Client: Here is the target, the transcriptional activator RhaR from Enterobacteriaceae: MDKLITALANSLECPFALDAFCQQEQCSERVLRQQFRAQTGMTINQYLRQVRICHAQYLLQHSPLMISEISMQCGFEDSNYFSVVFTRETGMTPSQWRHLSNQSD

And here is the starting nanobody: QVQLVESGGGLAQAGGSLRLSCAASGRTLSIFSTAWFRQPPGKEREFVAAGQWIPDITYYADSVKGRFTISRDNAKNTVYLQMNSLKPEDTAVYYCAANSRPLGFRAERYDYWGQGTQVTVSS

Predicted complex (target, then binder):
Amino acid sequence: MDKLITALANSLECPFALDAFCQQEQCSERVLRQQFRAQTGMTINQYLRQVRICHAQYLLQHSPLMISEISMQCGFEDSNYFSVVFTRETGMTPSQWRHLSNQSD
Amino acid sequence: QVQLVESGGGLAQAGGSLRLSCAASGRTLSIFSTAWFRQPPGKEREFVAAGQWIPDITYYADSVKGRFTISRDNAKNTVYLQMNSLKPEDTAVYYCAANSRPLGFRAERYDYWGQGTQVTVSS
């Protein structure tokens, strides 16, 4: 489980290949998904989305990158979809987050 | 499925310091962000500080910036609020809150709450 959490946290630039992870760790994909949901309260896909939005928050706060570039770096192919997901998960738009998080420098 | 317990509150003099602790137990792997809110006497609860750790992001209300620091002990599932240069205006019940979502500033987005700890700052 800790290996999976670490792998998900570092998977910004590539799609996460759960089947490859399970082959390497010699574990059942079905069992791993069940255990992950029991321990985190989320599916693996939900967790990965949360991690990617958290990284987007960091980039919005600490860089002047355009929102479209941030969406791409966080693994979203479509910046409109990124904005919808970001707003749903954080309660504010990417632009609103950048404004609020940067008001203090 | 997550329990939060605050500690470290009490009485302080203006200009003094206190450190609040928020210990988490239960399904702690579900926690993405932790925040501190406070409720001054006769006022609405207000945001104080928040942090998340994947990646590390912290954010502070303007009224506490430079005086308060949020931090985490990775091994103990405990989040701290170091409060320096305390003012009488900091008098409030302080609440720890946690969420399985990315960091936000609004209380309604936090799923888990502690019982609160009283901080009183006298002149």

Where do they meet?

Consultant: On a mostly helical surface. The binder's CDR1 lies near target residues 38 to 54, CDR2 around the helix carrying Cys54 and Tyr58, and CDR3 reaches across to residues 88 to 100. Numbering is sequential along each chain, with no antibody scheme. All structures and outcomes here are computed predictions, not laboratory measurements.

Client: In the binder, does glutamate in place of Ile54, with leucine in place of Asp56, tend to improve or spoil predicted binding?

Consultant: It tends to spoil it. Ile54 rests on the target's Ala9, while Asp56 only grazes its Tyr58. The variant has no reliable pose, so its contacts are unknown, but a charge may suit that nonpolar spot poorly.

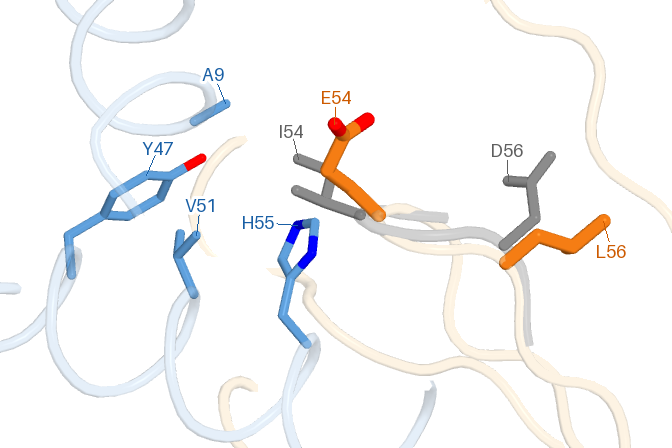
Glutamate at 54 and leucine at 56 near target Ala9 and Val51, with old side chains gray, new ones orange and target residues blue. These views use one predicted model apiece and draw its polar contacts as dashes; some don't hold up in repeat predictions, and the text doesn't count them.

Client: With tryptophan in place of Phe32 and threonine in place of Arg106, should we expect improvement?

Consultant: No, expect a decline. Phe32 nestles among the target's Met42, Tyr47, Gln50, Val51 and Cys54, whereas Arg106 hardly participates. No clear pose emerges; the larger ring may not fit.

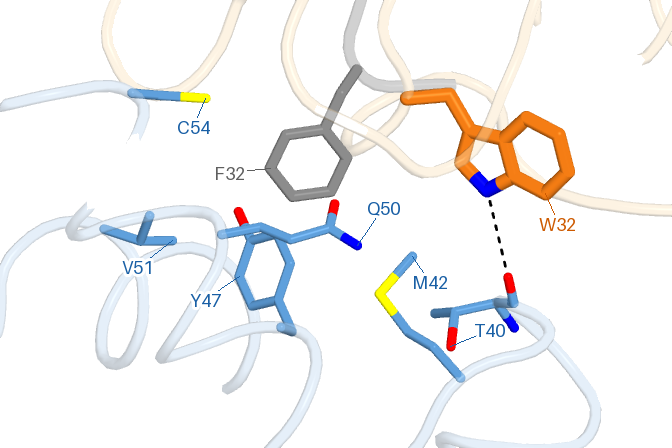
Tryptophan at 32 near target Met42, Tyr47 and Val51.

Client: Is predicted binding lost with leucine in place of Pro102 and serine in place of Gly104?

Consultant: Yes, it declines sharply, with no dependable pose. Pro102 sits against the target's Gln50, Ile53, Cys54, Glu89 and Thr90. Proline's rigidity and glycine's backbone freedom could both shape this loop.

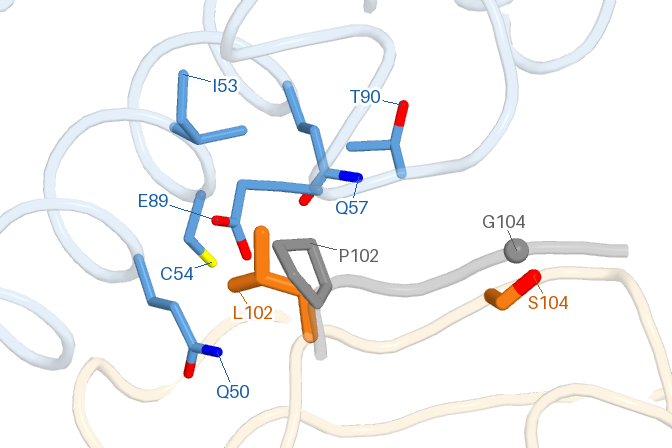
Leucine at 102 and serine at 104 near target Ile53, Cys54 and Thr90.

Client: Would one anticipate lower predicted affinity with leucine in place of Ile31 and arginine in place of Gln52?

Consultant: Yes, weaker binding is predicted, and the pose is uncertain. Ile31 has no steady contact, but Gln52 touches the target's Cys54 and hydrogen-bonds to its Gln57. Arginine may be too long there.

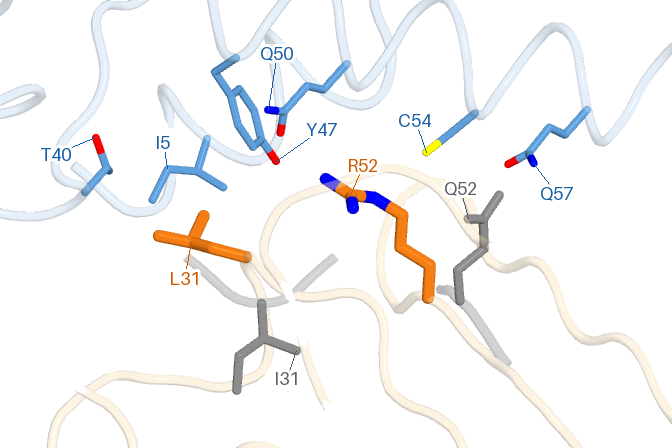
Arginine at 52 and leucine at 31 near target Tyr47, Cys54 and Gln57.

Client: Could threonine in place of Tyr59 and arginine in place of Ser100 boost computed binding?

Consultant: No, it is predicted to be much weaker, without a settled pose. Tyr59 lies against the target's Leu100 and Ser101 and hydrogen-bonds to the Leu100 backbone, a reach threonine probably lacks. Arginine might also crowd the target's Met42 and Gln50, which Ser100 just brushes.

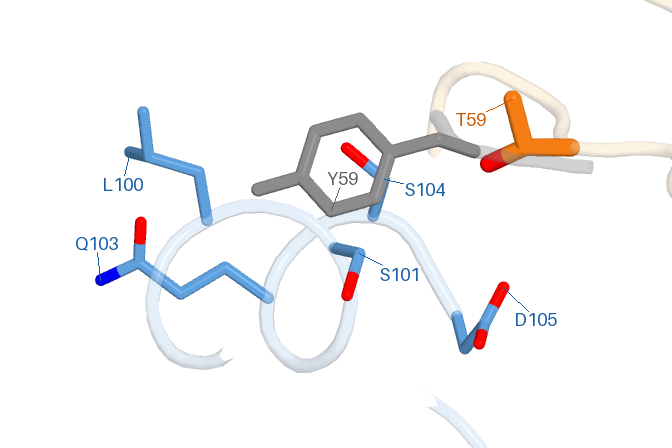
Threonine at 59 near target Leu100 and Ser101.

Client: Is modelled binding enhanced by leucine in place of Ile54 and glycine in place of Arg106?

Consultant: No, it is essentially unaltered, so we keep the starting design. Leucine preserves the contact with target Ala9, and glycine gives up only a faint touch on target Gly91. The Arg106 side chain seems dispensable.

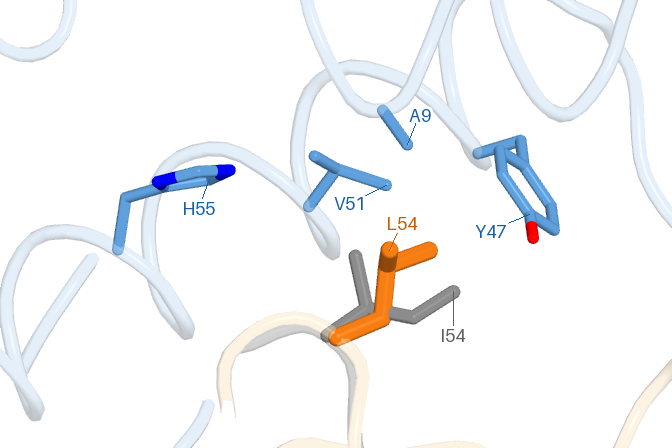
Leucine at 54 near target Ala9 and Val51.

Client: Does glycine in place of Arg101, with asparagine in place of Arg109, help or hurt?

Consultant: It is predicted to hurt badly, leaving no trustworthy pose. Arg101 is marginal, but Arg109 hydrogen-bonds to the backbone of the target's Arg88, Glu89 and Thr90. Carbonyls at a helix end suit arginine, and asparagine probably falls short of them.

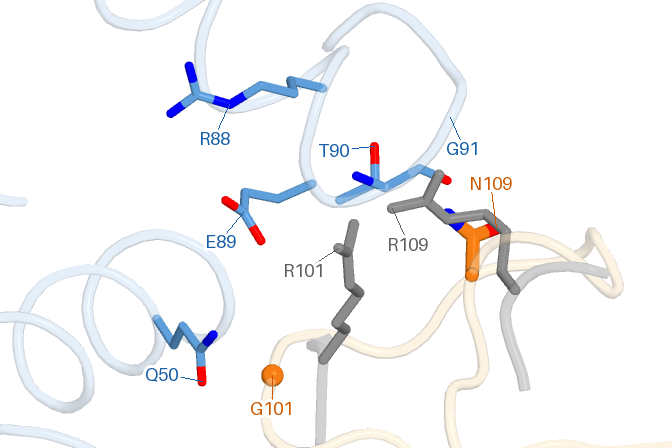
Asparagine at 109 and glycine at 101 near target Arg88, Glu89 and Thr90.

Client: Should we expect improvement from serine in place of Phe32 and threonine in place of Gly104?

Consultant: No, expect a decline, with the pose unresolved. Serine would leave the ring's largely hydrophobic niche unfilled, though threonine could also disturb CDR3 beside the target's Thr90.

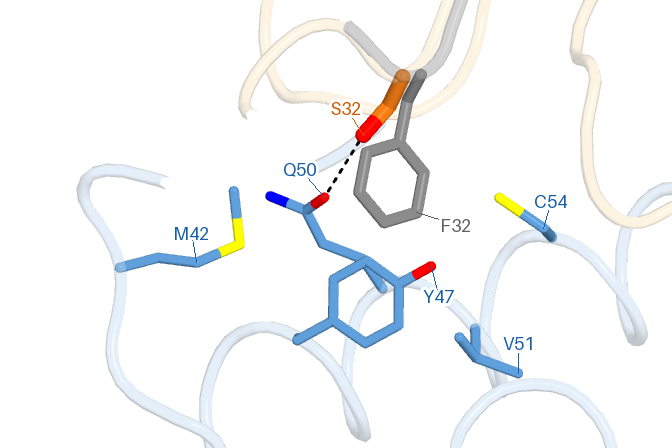
Serine at 32 near target Met42, Tyr47 and Val51.

Client: Is predicted binding lost with asparagine in place of Gln52 and leucine in place of Phe105?

Consultant: No, it is gained, making this the best design so far. Asn52 retains the contact with target Cys54 and the hydrogen bond to Gln57. Leu105 keeps target Met92 but loses Trp97 and Leu100. Meanwhile the binder's Ile57 reaches that tryptophan, and its Ser100 backbone bonds to target Gln50. Smaller side chains may let the loops settle closer, though neither change is isolated.

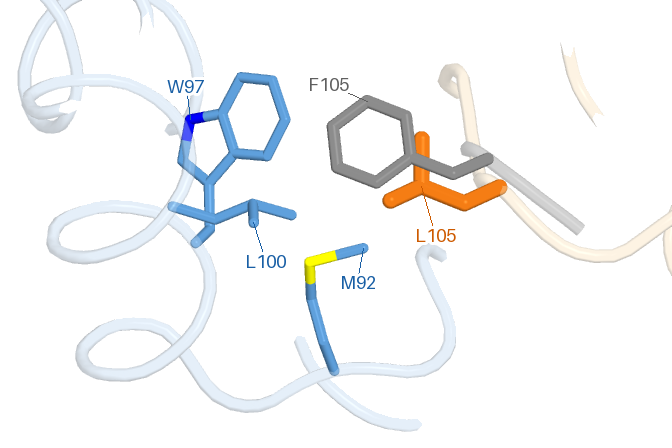
Leucine at 105 near target Met92, Trp97 and Leu100.

Client: Is weaker binding expected with leucine in place of Pro55 and threonine in place of Pro102?

Consultant: Yes, far weaker binding is predicted, with no convincing pose. Both prolines touch the target's Cys54, and Pro102 also meets its Ile53. Either replacement could upset a close fit against that helix.

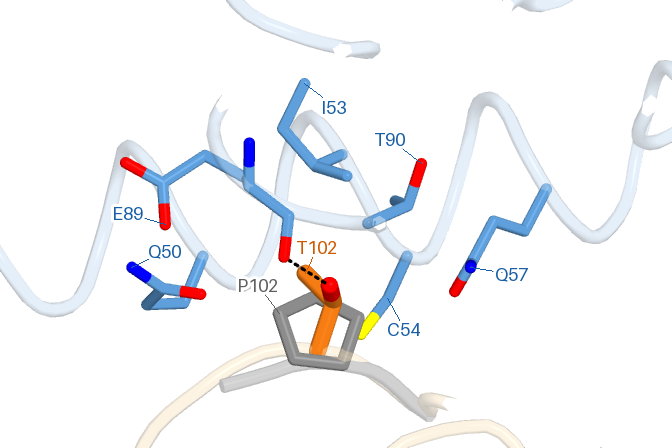
Threonine at 102 near target Ile53 and Cys54.

Client: Could proline in place of Asn52 and lysine in place of Arg109 boost modelled binding?

Consultant: No, a steep drop is predicted, and the pose is unclear. Proline cannot reproduce the hydrogen bond to target Gln57 and may distort CDR2. Lysine keeps the charge but lacks arginine's broad hydrogen-bonding group for the target's Arg88 and Glu89 backbone.

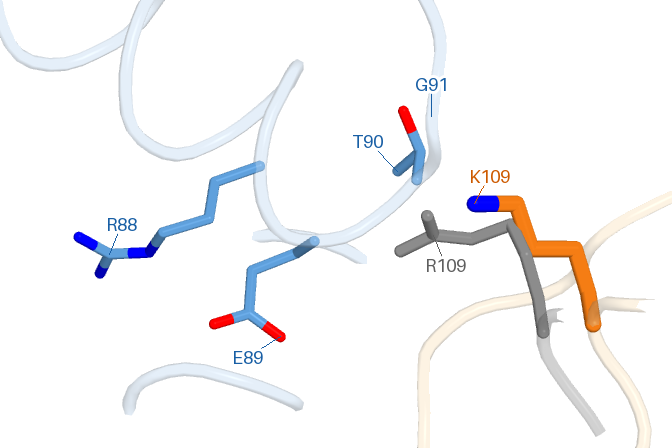
Lysine at 109 near target Arg88 and Glu89.

Client: Is modelled binding enhanced by alanine in place of Ser30 and tyrosine in place of Phe32?

Consultant: No, it is greatly diminished, with no firm pose. Ser30 touches the target's Thr40, so its loss may count. Tyrosine could also force a hydroxyl into the snug space by target Tyr47 and Val51.

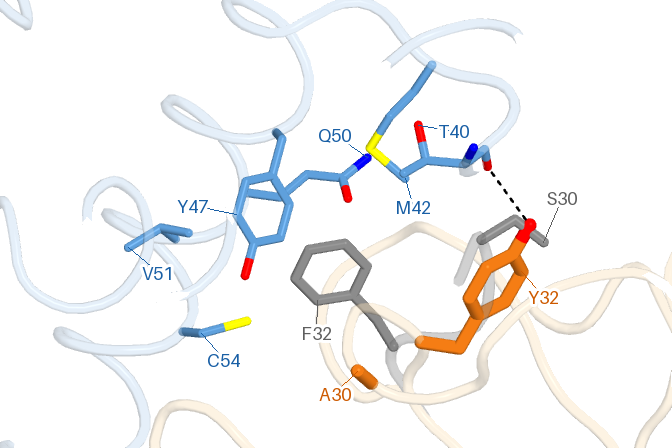
Tyrosine at 32 and alanine at 30 near target Thr40, Tyr47 and Val51.

Client: Does asparagine in place of Leu29, with glycine in place of Arg101, tend to improve or spoil predicted binding?

Consultant: It tends to improve it, and both changes carry forward. Leu29 only skims the target, whereas Asn29 rests on its Ile5. Gly101 stays marginal, but neighbouring Pro102 gains contact with target Glu89 and Thr90, while the binder's Ser100 loses its hydrogen bond. Glycine's acceptance here suggests that losing Arg109 drove its earlier pairing down.

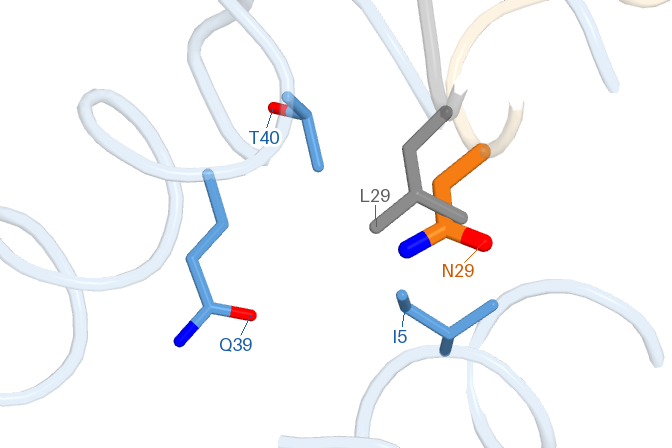
Asparagine at 29 near target Ile5, Gln39 and Thr40.

Client: Should we expect improvement from alanine in place of Tyr59 and aspartate in place of Leu103?

Consultant: No, expect a large decline and no stable pose. Both original side chains lie against the target's Trp97. Alanine would uncover that hydrophobic surface, and aspartate would put a charge beside it.

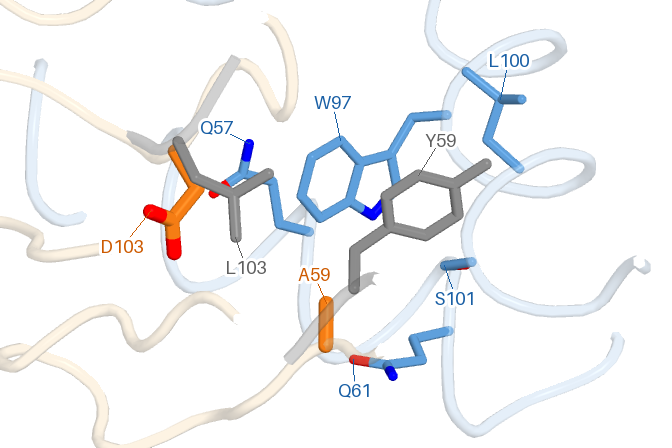
Aspartate at 103 and alanine at 59 near target Trp97 and Leu100.

Client: Is predicted binding lost with valine in place of Pro55 and arginine in place of Pro102?

Consultant: Yes, it falls heavily, with no credible pose. Pro55 meets the target's Cys54, His55 and Tyr58. Pro102 fits between the target's Ile53 and Thr90, where arginine seems too bulky, though valine's share is unknown.

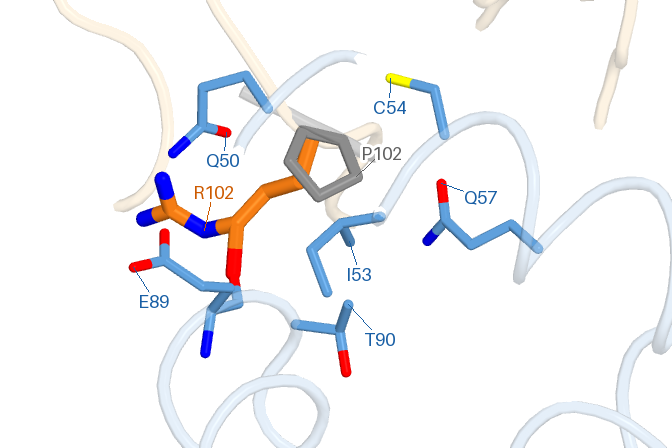
Arginine at 102 near target Ile53, Cys54 and Thr90.

Client: Would one anticipate lower predicted affinity with threonine in place of Pro55 and serine in place of Ile57?

Consultant: No, better binding is predicted, and this becomes the best design so far. Thr55 keeps proline's three partners, while Ser57 touches only target Tyr58. The binder's Ile54 gains target Val51, Cys54 and His55, although Asn52 loses its hydrogen bond. CDR2 may be reseating against the helix.

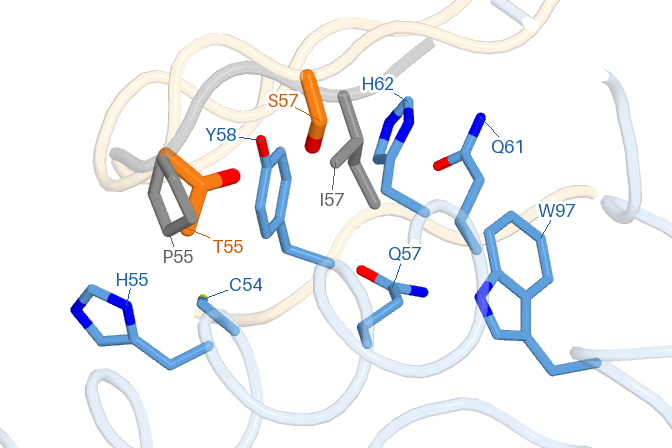
Threonine at 55 and serine at 57 near target Cys54, His55 and Tyr58.

Client: Could proline in place of Thr55 and arginine in place of Gly101 boost computed binding?

Consultant: No, restoring them likely reduces predicted binding. Arg101 forms a salt bridge with target Glu89, and Pro55 keeps the same partners, but the binder's Ile54 loses its three new contacts. That packing may matter more than the added charge pair.

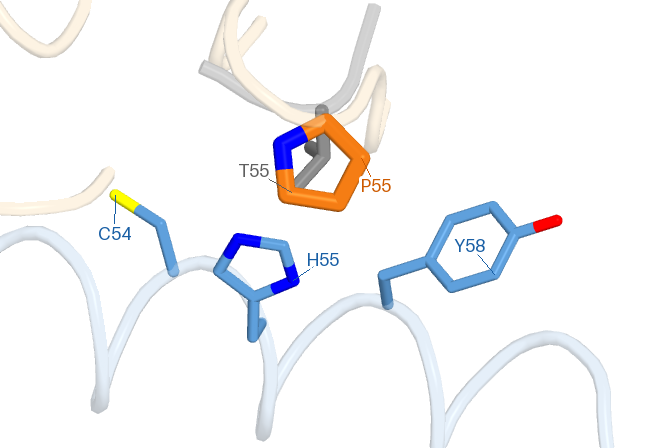
Proline at 55 near target Cys54, His55 and Tyr58.

Client: Is modelled binding enhanced by histidine in place of Asn52 and leucine in place of Thr55?

Consultant: No, it is much diminished, and the pose is indeterminate. Both positions press on the target's Cys54, where larger side chains plausibly crowd the helix.

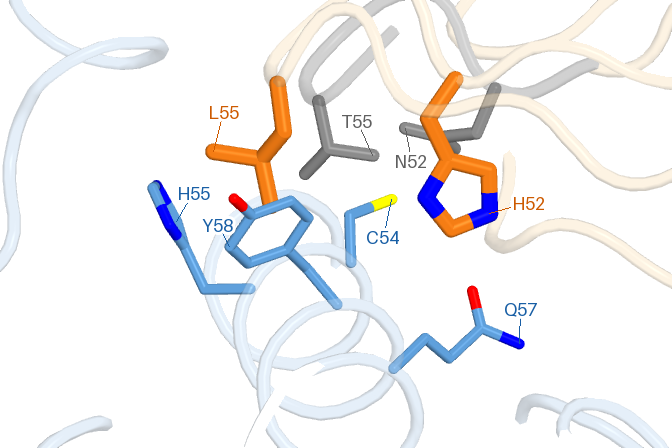
Leucine at 55 and histidine at 52 near target Cys54 and Tyr58.

Client: Does glycine in place of Ser57, with serine in place of Leu103, help or hurt?

Consultant: It is predicted to hurt. Gly57 scarcely reaches target Tyr58. Ser103 keeps the backbone hydrogen bond to target Gln57 but loses leucine's packing against that residue and Trp97, which new contacts elsewhere apparently cannot replace.

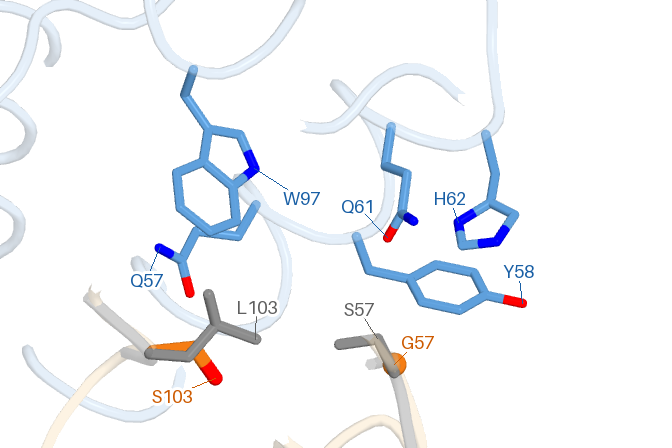
Serine at 103 and glycine at 57 near target Gln57, Tyr58 and Trp97.

Client: Which design comes out best?

Consultant: The one carrying Asn29, Asn52, Thr55, Ser57, Gly101 and Leu105. It is predicted to bind far better than the start, with moderate confidence in its interface: QVQLVESGGGLAQAGGSLRLSCAASGRTNSIFSTAWFRQPPGKEREFVAAGNWITDSTYYADSVKGRFTISRDNAKNTVYLQMNSLKPEDTAVYYCAANSGPLGLRAERYDYWGQGTQVTVSS

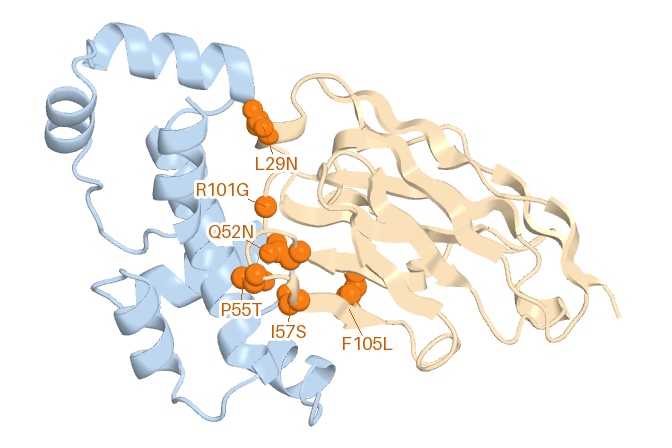
The final complex, target pale blue and binder pale orange, with side chains that differ from the start as orange spheres.

Client: What does this target want from a binder?

Consultant: Changes come in pairs, so single positions remain inferences. The predictions favor phenylalanine at 32 against target Tyr47 and Val51, and proline at 102 against target Ile53 and Cys54. Along that helix they favor compact residues at binder positions 52, 55 and 57, with an aliphatic one at 54. The target's Met92, Trp97 and Leu100 suit hydrophobic cover from the binder's Tyr59, Leu103 and Leu105, while the backbone around target Arg88 suits the binder's Arg109.

They disfavor resizing Phe32, replacing Pro102 or Arg109, adding bulk at 52 or 55, putting charge at 54 or 103, and trimming Tyr59 or Leu103, which cover the target's Trp97.